The binder covered a largely helical surface of a flowering-plant TOD1/MUCI70 glycosyltransferase-like domain-containing protein. A leucine-rich patch lay at the centre, with a glycine-containing loop on one side and glutamates on the other. All structures and binding changes described here were predicted by computation, not observed in experiments.

Target sequence: MVNTNMLYQQHVLHVLPLFIFQGNADSFGGNLSTLVRFSYFDHQNDNKEVPCGFLKKFPISDSDQIWMEKCDNVVVVSAIFNDHDKIRQPKGLGSKTLENVCFFMFVDDVTLNGLEHHGLISLNSVEYKVGVWRLVKVTKVDLYENPAMNGIIPKYLVHRLFPNSKFSIWVDAKLQLVVDPLLLVHSLVISENVDMAISKHPYYVHTMEEAMATARWKKWWDVNALRVQMETYCEHGLLPWSPSKKPYVSDVPDSALILRRHGLRSNLFSCFMFNELDAFNPRDQLPFAFVRDHMKPNLKLNMFEVEVFEQLTVEYRHNLKRIDGTNSATKKVSPSRRTKRAHQDLLYVNSSCCGKCQKYLSTMWGKEESND

Starting design, a 69-residue minibinder: MSFTLAEILEDLGDSRNASSISIIQRVLNRPERSEIVRRFARRVLSRSREITPEILHELASFLRENGDD

Here is the predicted structure of the unmutated complex.
Amino acid sequence: MVNTNMLYQQHVLHVLPLFIFQGNADSFGGNLSTLVRFSYFDHQNDNKEVPCGFLKKFPISDSDQIWMEKCDNVVVVSAIFNDHDKIRQPKGLGSKTLENVCFFMFVDDVTLNGLEHHGLISLNSVEYKVGVWRLVKVTKVDLYENPAMNGIIPKYLVHRLFPNSKFSIWVDAKLQLVVDPLLLVHSLVISENVDMAISKHPYYVHTMEEAMATARWKKWWDVNALRVQMETYCEHGLLPWSPSKKPYVSDVPDSALILRRHGLRSNLFSCFMFNELDAFNPRDQLPFAFVRDHMKPNLKLNMFEVEVFEQLTVEYRHNLKRIDGTNSATKKVSPSRRTKRAHQDLLYVNSSCCGKCQKYLSTMWGKEESND
Amino acid sequence: MSFTLAEILEDLGDSRNASSISIIQRVLNRPERSEIVRRFARRVLSRSREITPEILHELASFLRENGDD
Repeated sequence: MVNTNMLYQQHVLHVLPLFIFQGNADSFGGNLSTLVRFSYFDHQNDNKEVPCGFLKKFPISDSDQIWMEKCDNVVVVSAIFNDHDKIRQPKGLGSKTLENVCFFMFVDDVTLNGLEHHGLISLNSVEYKVGVWRLVKVTKVDLYENPAMNGIIPKYLVHRLFPNSKFSIWVDAKLQLVVDPLLLVHSLVISENVDMAISKHPYYVHTMEEAMATARWKKWWDVNALRVQMETYCEHGLLPWSPSKKPYVSDVPDSALILRRHGLRSNLFSCFMFNELDAFNPRDQLPFAFVRDHMKPNLKLNMFEVEVFEQLTVEYRHNLKRIDGTNSATKKVSPSRRTKRAHQDLLYVNSSCCGKCQKYLSTMWGKEESND
Repeated sequence: MSFTLAEILEDLGDSRNASSISIIQRVLNRPERSEIVRRFARRVLSRSREITPEILHELASFLRENGDD
């Protein structure tokens, strides 16, 4: 009796009204201008509604939505679009997790067809389940014109998709969890008394290092759009990481695994991240520090060590795609040691000398043109 | 979430699961924990390269006995 009342009060957050913002627009994010998006960051003394996706209807069934709303504690969320990955079953699950934790995976028609071809589901079924995963069919793949964008919805709007969940774990489909979700949430979020837990990037500390790596290795989005994004953040106060940002220990996460306590700060951060990704591209490591550093109230964040992350998951390769010569799954290459030397020159920035973001931009896109 | 750390660890031990030494080390070495619990955790974890079901049961029992759950 008394315990039910205590749990009930945890759902009364003024960020929850953002969930009801479903419109008839032709974009999920509403094509918000940069100044409009940034105007929402300071939410400290304000109860204004924040734009948070779903201005366009998200095409899932009412039946699936009912199941998602029944999830009232911890949800583990993943997605496979375009048959990009195989389904990985978590390992190390206790009986309490099997009884009390929800596992949802968002899939498109292409992925469902692939699963049926391998005998994992029947397309005639009323509901789809593969091991612990309840599959949510996203009926119409034209969510975004660029299908690489579709994953940002379940990744950053998890608090809206699961409005009654108190905690969530996002995990990329390339990863197999090998530690129990209840233990993960308890150890990385609850015991740390934080809003969110995420791994540090193994190599990069500064946002512009990640941007440079993205420009050199990633060919799946428009490099000019990447430049515009980084110029925008530079113009609006993006700074390299420094000890003055403590307790934040890095500007660059590995976002393949994200743990959240659903609440005001976590939900605001996720909404602001979604809005930046919707405006630019799906590379969420690029807006991460900018949003974190400019939002109010400040996010309580556990950025845990790479050595911890390496014990939580096993990483697998993406499925290969052979249609008409483009293969986004096999073209990712880690930076070489020689490119790290170029990054070393860029990393020398201190607050007393020349912290201008434009030196980073000239290094990324050509030094000679920045001096004209 | 209504489960204590001892209940989670006991359940994992009962399920014959292993776990991450880094995760167990982080949650048991928090400064908010009693010194008795932290010393016990460091001793147990220094002897093992992996977290076995038997270690999970031992840790759960110790947390319950010392009221640091």

## Variant 1: positions 12 and 23

With L to A at position 12 and I to L at position 23 installed, the design was predicted to be a far inferior binder. Binder L12 had rested on target D180 and L183, whereas the short alanine made no lasting contact, plausibly leaving a gap. Binder L23 kept target L183 and L188 but exchanged L184 and L312 for S187.

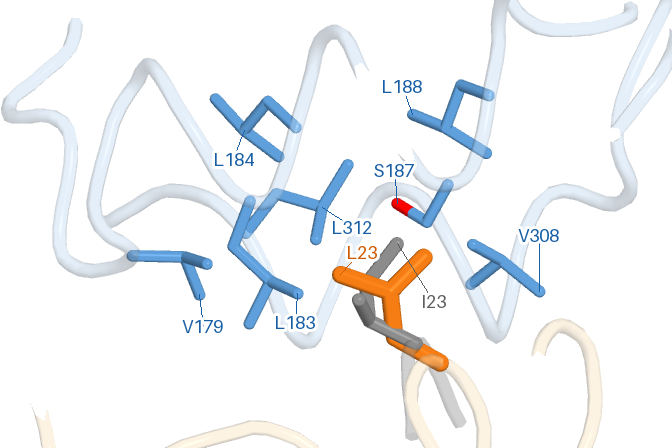
I to L at position 23 near target L183, L184, S187, L188 and L312, with the old side chain gray, the new one orange and target residues blue. In every panel, a dashed line is a polar contact in that particular model; the text goes by what most predictions agree on, which may be fewer bonds.

## Variant 2: positions 3 and 33

Introducing F to K at position 3 and R to Y at position 33 gave a steep decline in predicted binding. The variant could not be placed reliably on the target. Binder F3 had lain against target K96, N100 and L182, where lysine would remove a ring and bring like charges together. Binder R33 had only grazed the target.

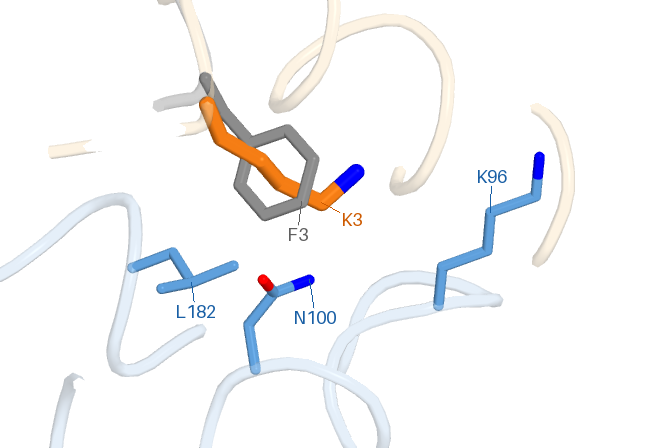
F to K at position 3, with target K96, N100 and L182.

## Variant 3: positions 9, 12 and 17

Given L to V at position 9, L to M at position 12 and N to M at position 17, modelled binding dropped sharply. No dependable complex emerged, so the cause stayed uncertain. Binder L9 had been marginal, but L12 had covered target L183, and N17 had hydrogen-bonded to the backbone of target L93.

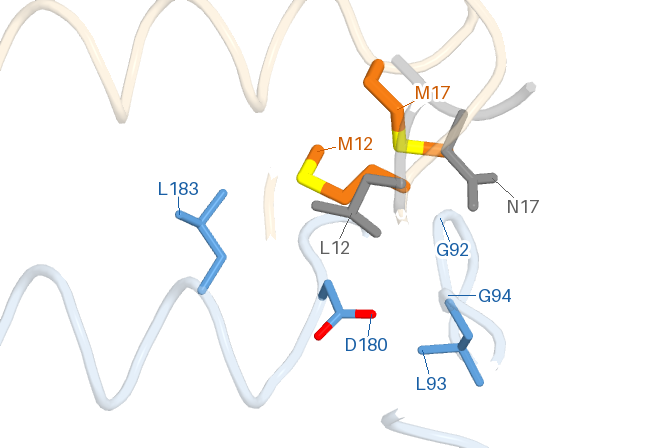
L to M at position 12 and N to M at position 17, with target G92, L93, D180 and L183.

## Variant 4: positions 5, 15 and 22

Adding L to T at position 5, S to L at position 15 and S to I at position 22 was expected to make binding much weaker. The binder's serines had hydrogen-bonded to target Q311 and the S95 backbone, while their hydrocarbon replacements merely leaned on those residues. A new bond from binder T5 to target H186 apparently could not compensate.

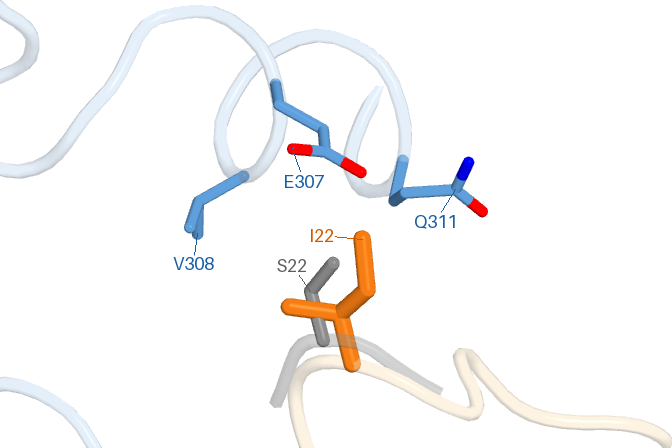
S to I at position 22, with target E307, V308 and Q311.

## Variant 5: positions 21 and 27

With I to K at position 21 and V to T at position 27, predicted affinity increased. Threonine, shaped like valine but bearing a hydroxyl, kept the contact with target S187 and added a hydrogen bond to it. This may have outweighed the loss of the backbone bond from binder position 21 to target Q311. The variant became the current lead.

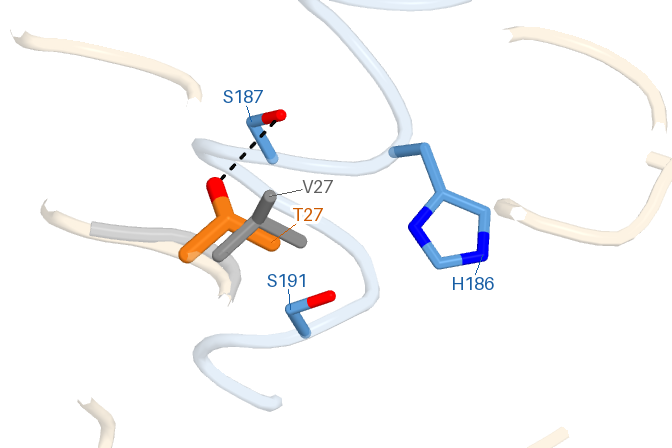
V to T at position 27, with target H186, S187 and S191.

## Variant 6: positions 1, 7 and 11

Under M to Y at position 1, E to D at position 7 and D to E at position 11, computed binding was far worse. Tyrosine gave up target L182 and V185 for N73, V74 and F167. The longer binder E11 kept its bonds to target S95 but lost the one to the K96 backbone. Position 7 remained peripheral.

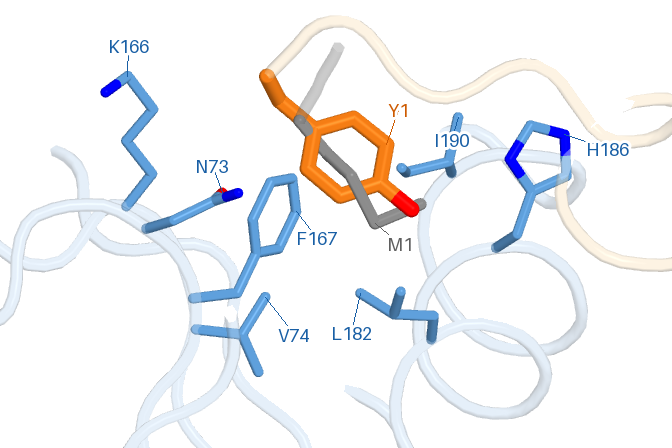
M to Y at position 1, with target N73, V74, F167, L182 and I190.

## Variant 7: positions 4, 17 and 21

Carrying T to S at position 4, N to D at position 17 and K to A at position 21, the binder was predicted to be greatly inferior. Binder D17 preserved asparagine's contacts with target G92 and L93, and the other two positions had hardly met the target. Elsewhere, binder I23 lost target L184 and binder R26 lost its bond to target N302, suggesting an indirect effect.

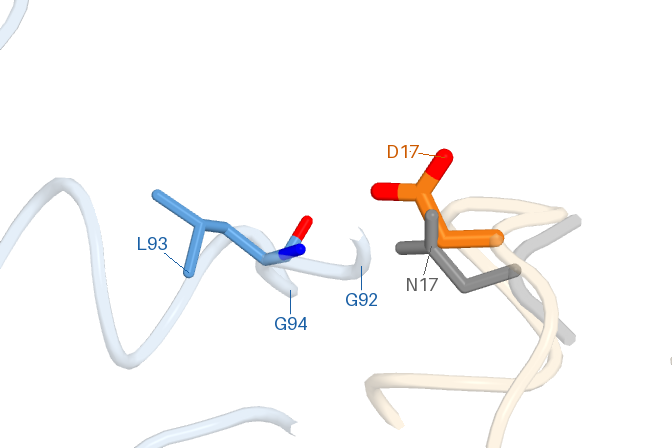
N to D at position 17, with target G92, L93 and G94.

## Variant 8: positions 17 and 24

Introducing N to D at position 17 with I to L at position 24 brought a decline in modelled binding. Binder D17 retained the bond to the target L93 backbone, and binder L24 still met target L183, so the contacts offered no explanation. A charge beside the target loop may have been costly, but aspartate was never tried alone.

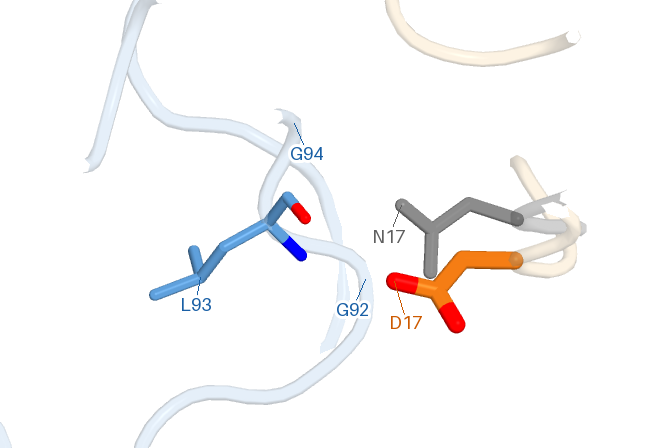
N to D at position 17, beside target G92, L93 and G94.

## Variant 9: positions 7, 26 and 30

Given E to R at position 7, R to Q at position 26 and R to N at position 30, predicted binding fell steeply. Both binder arginines had formed salt bridges with target E192, and R26 another with E305. The shorter, neutral amides lost all of these, a likely cause of the fall. Binder R7 found no stable partner.

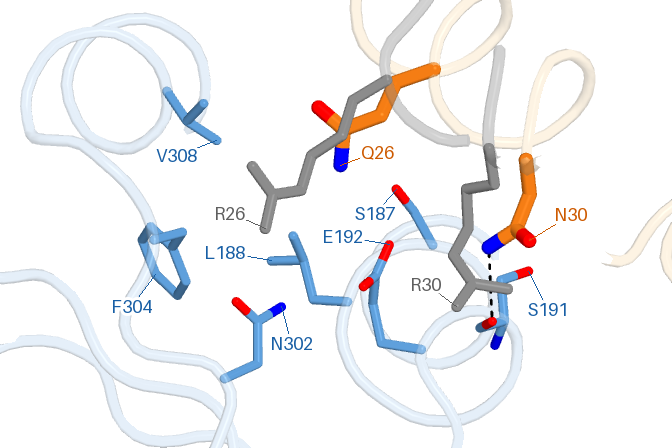
R to Q at position 26 and R to N at position 30, with target S191, E192 and N302.

## Variant 10: positions 18, 23 and 25

Adding A to S at position 18, I to L at position 23 and Q to R at position 25 was expected to make binding tighter. Binder L23 traded target L184 for L183 while keeping S187, L188 and L312. The other two positions had no persistent contacts, though their contribution could not be excluded. Leucine's acceptance here pointed to A12 as the likelier liability in variant 1. All three changes entered the current lead.

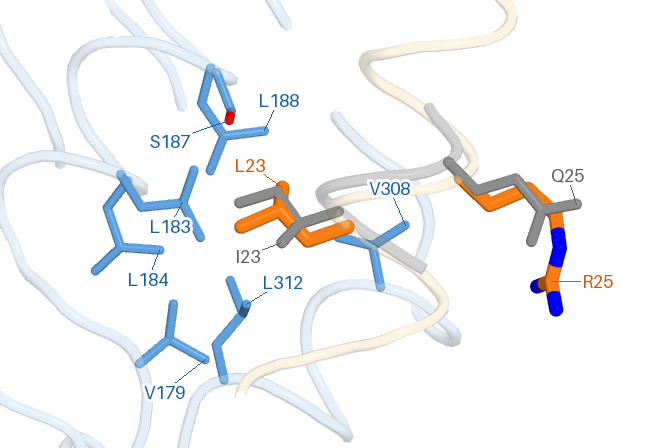
I to L at position 23, with target L183, L184, S187, L188 and L312.

## Variant 11: positions 8 and 69

With I to L at position 8 and D to R at position 69, predicted affinity stayed about level. Binder L8 lost target L183 but still covered L182 and H186, perhaps enough for a similarly sized hydrophobic residue. Position 69 went from brushing target H186 to no regular contact. Neither change was kept.

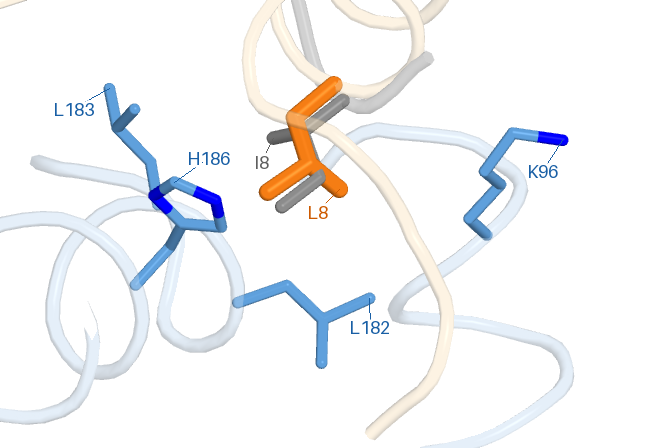
I to L at position 8, with target L182, L183 and H186.

## Variant 12: positions 17 and 29

Under N to A at position 17 and N to S at position 29, computed binding was better. Alanine stayed against target G92 without asparagine's bond to the L93 backbone, and binder I24 regained target L183. A small, uncharged residue may have suited this loop, although position 29, away from the target, changed too. This became the current lead.

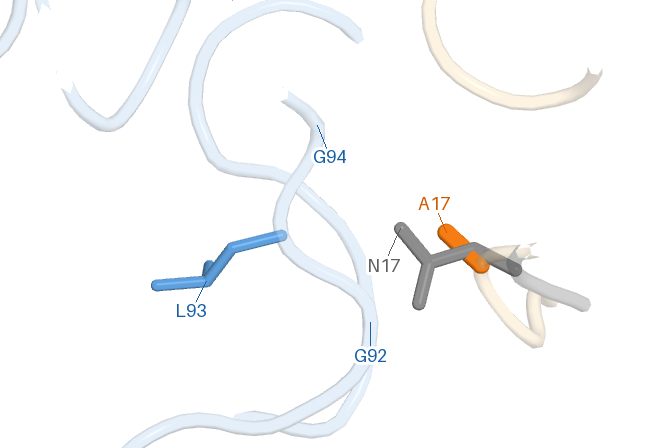
N to A at position 17, with target G92, L93 and G94.

## Variant 13: positions 1, 19 and 30

With M to L at position 1, S to L at position 19 and R to N at position 30 in place, the binder was predicted to be far inferior. Binder L1 lost target L182, and position 19 remained marginal. Binder N30 bonded to the target S191 backbone but gave up the salt bridge to E192, as in variant 9, suggesting that the charge mattered.

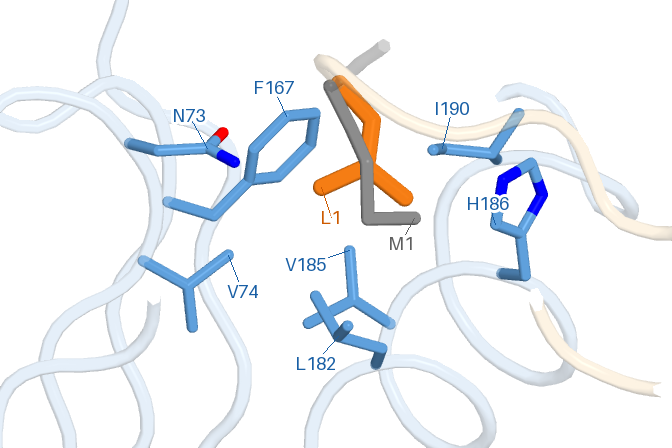
M to L at position 1, with target F167, L182, V185, H186 and I190.

## Variant 14: positions 11 and 26

Introducing D to E at position 11 and R to P at position 26 produced a large decline in predicted binding. No trustworthy binding arrangement was found. Proline could not replace arginine's salt bridges to target E192 and E305 and may have distorted the binder's second helix. Glutamate may also have been too long for the target S95 and K96 backbone.

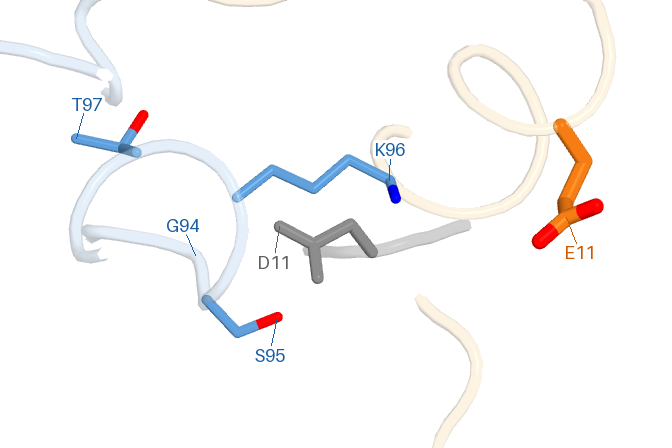
D to E at position 11, overlaid on the earlier design's pose, with target G94, S95, K96 and T97.

## What the target favored

Variant 12 was the best overall, with a confidently modelled interface and far better predicted binding than the start. It carried A17, S18, K21, L23, R25, T27 and S29.

Final design: MSFTLAEILEDLGDSRASSSKSLIRRTLSRPERSEIVRRFARRVLSRSREITPEILHELASFLRENGDD

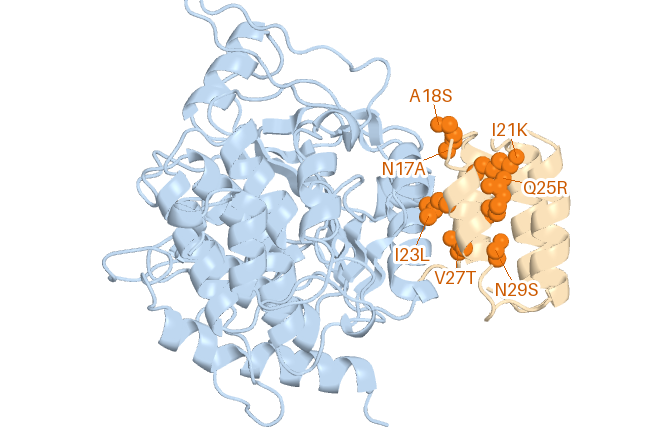
The whole final complex, with the target pale blue, the binder pale orange and side chains differing from the start as orange spheres.

Since changes always came in groups, preferences at single positions remained inferences. The predictions favored hydrophobic binder residues M1, F3, I8, L12, L23 and I24 over the patch around target L182, L183 and L188, with leucine also tolerated at position 8. Around this core they favored short polar groups: binder D11 and S15 at target S95, binder S20 and S22 at target Q311, and binder T27 at target S187. Binder R26 and R30 supplied long, positive side chains for the target glutamates, and a small A17 sat against target G92.

The predictions argued against replacing binder M1, F3 or L12, lengthening D11, putting aspartate at position 17, exchanging S15 and S22 for hydrophobic residues, or removing either arginine facing target E192.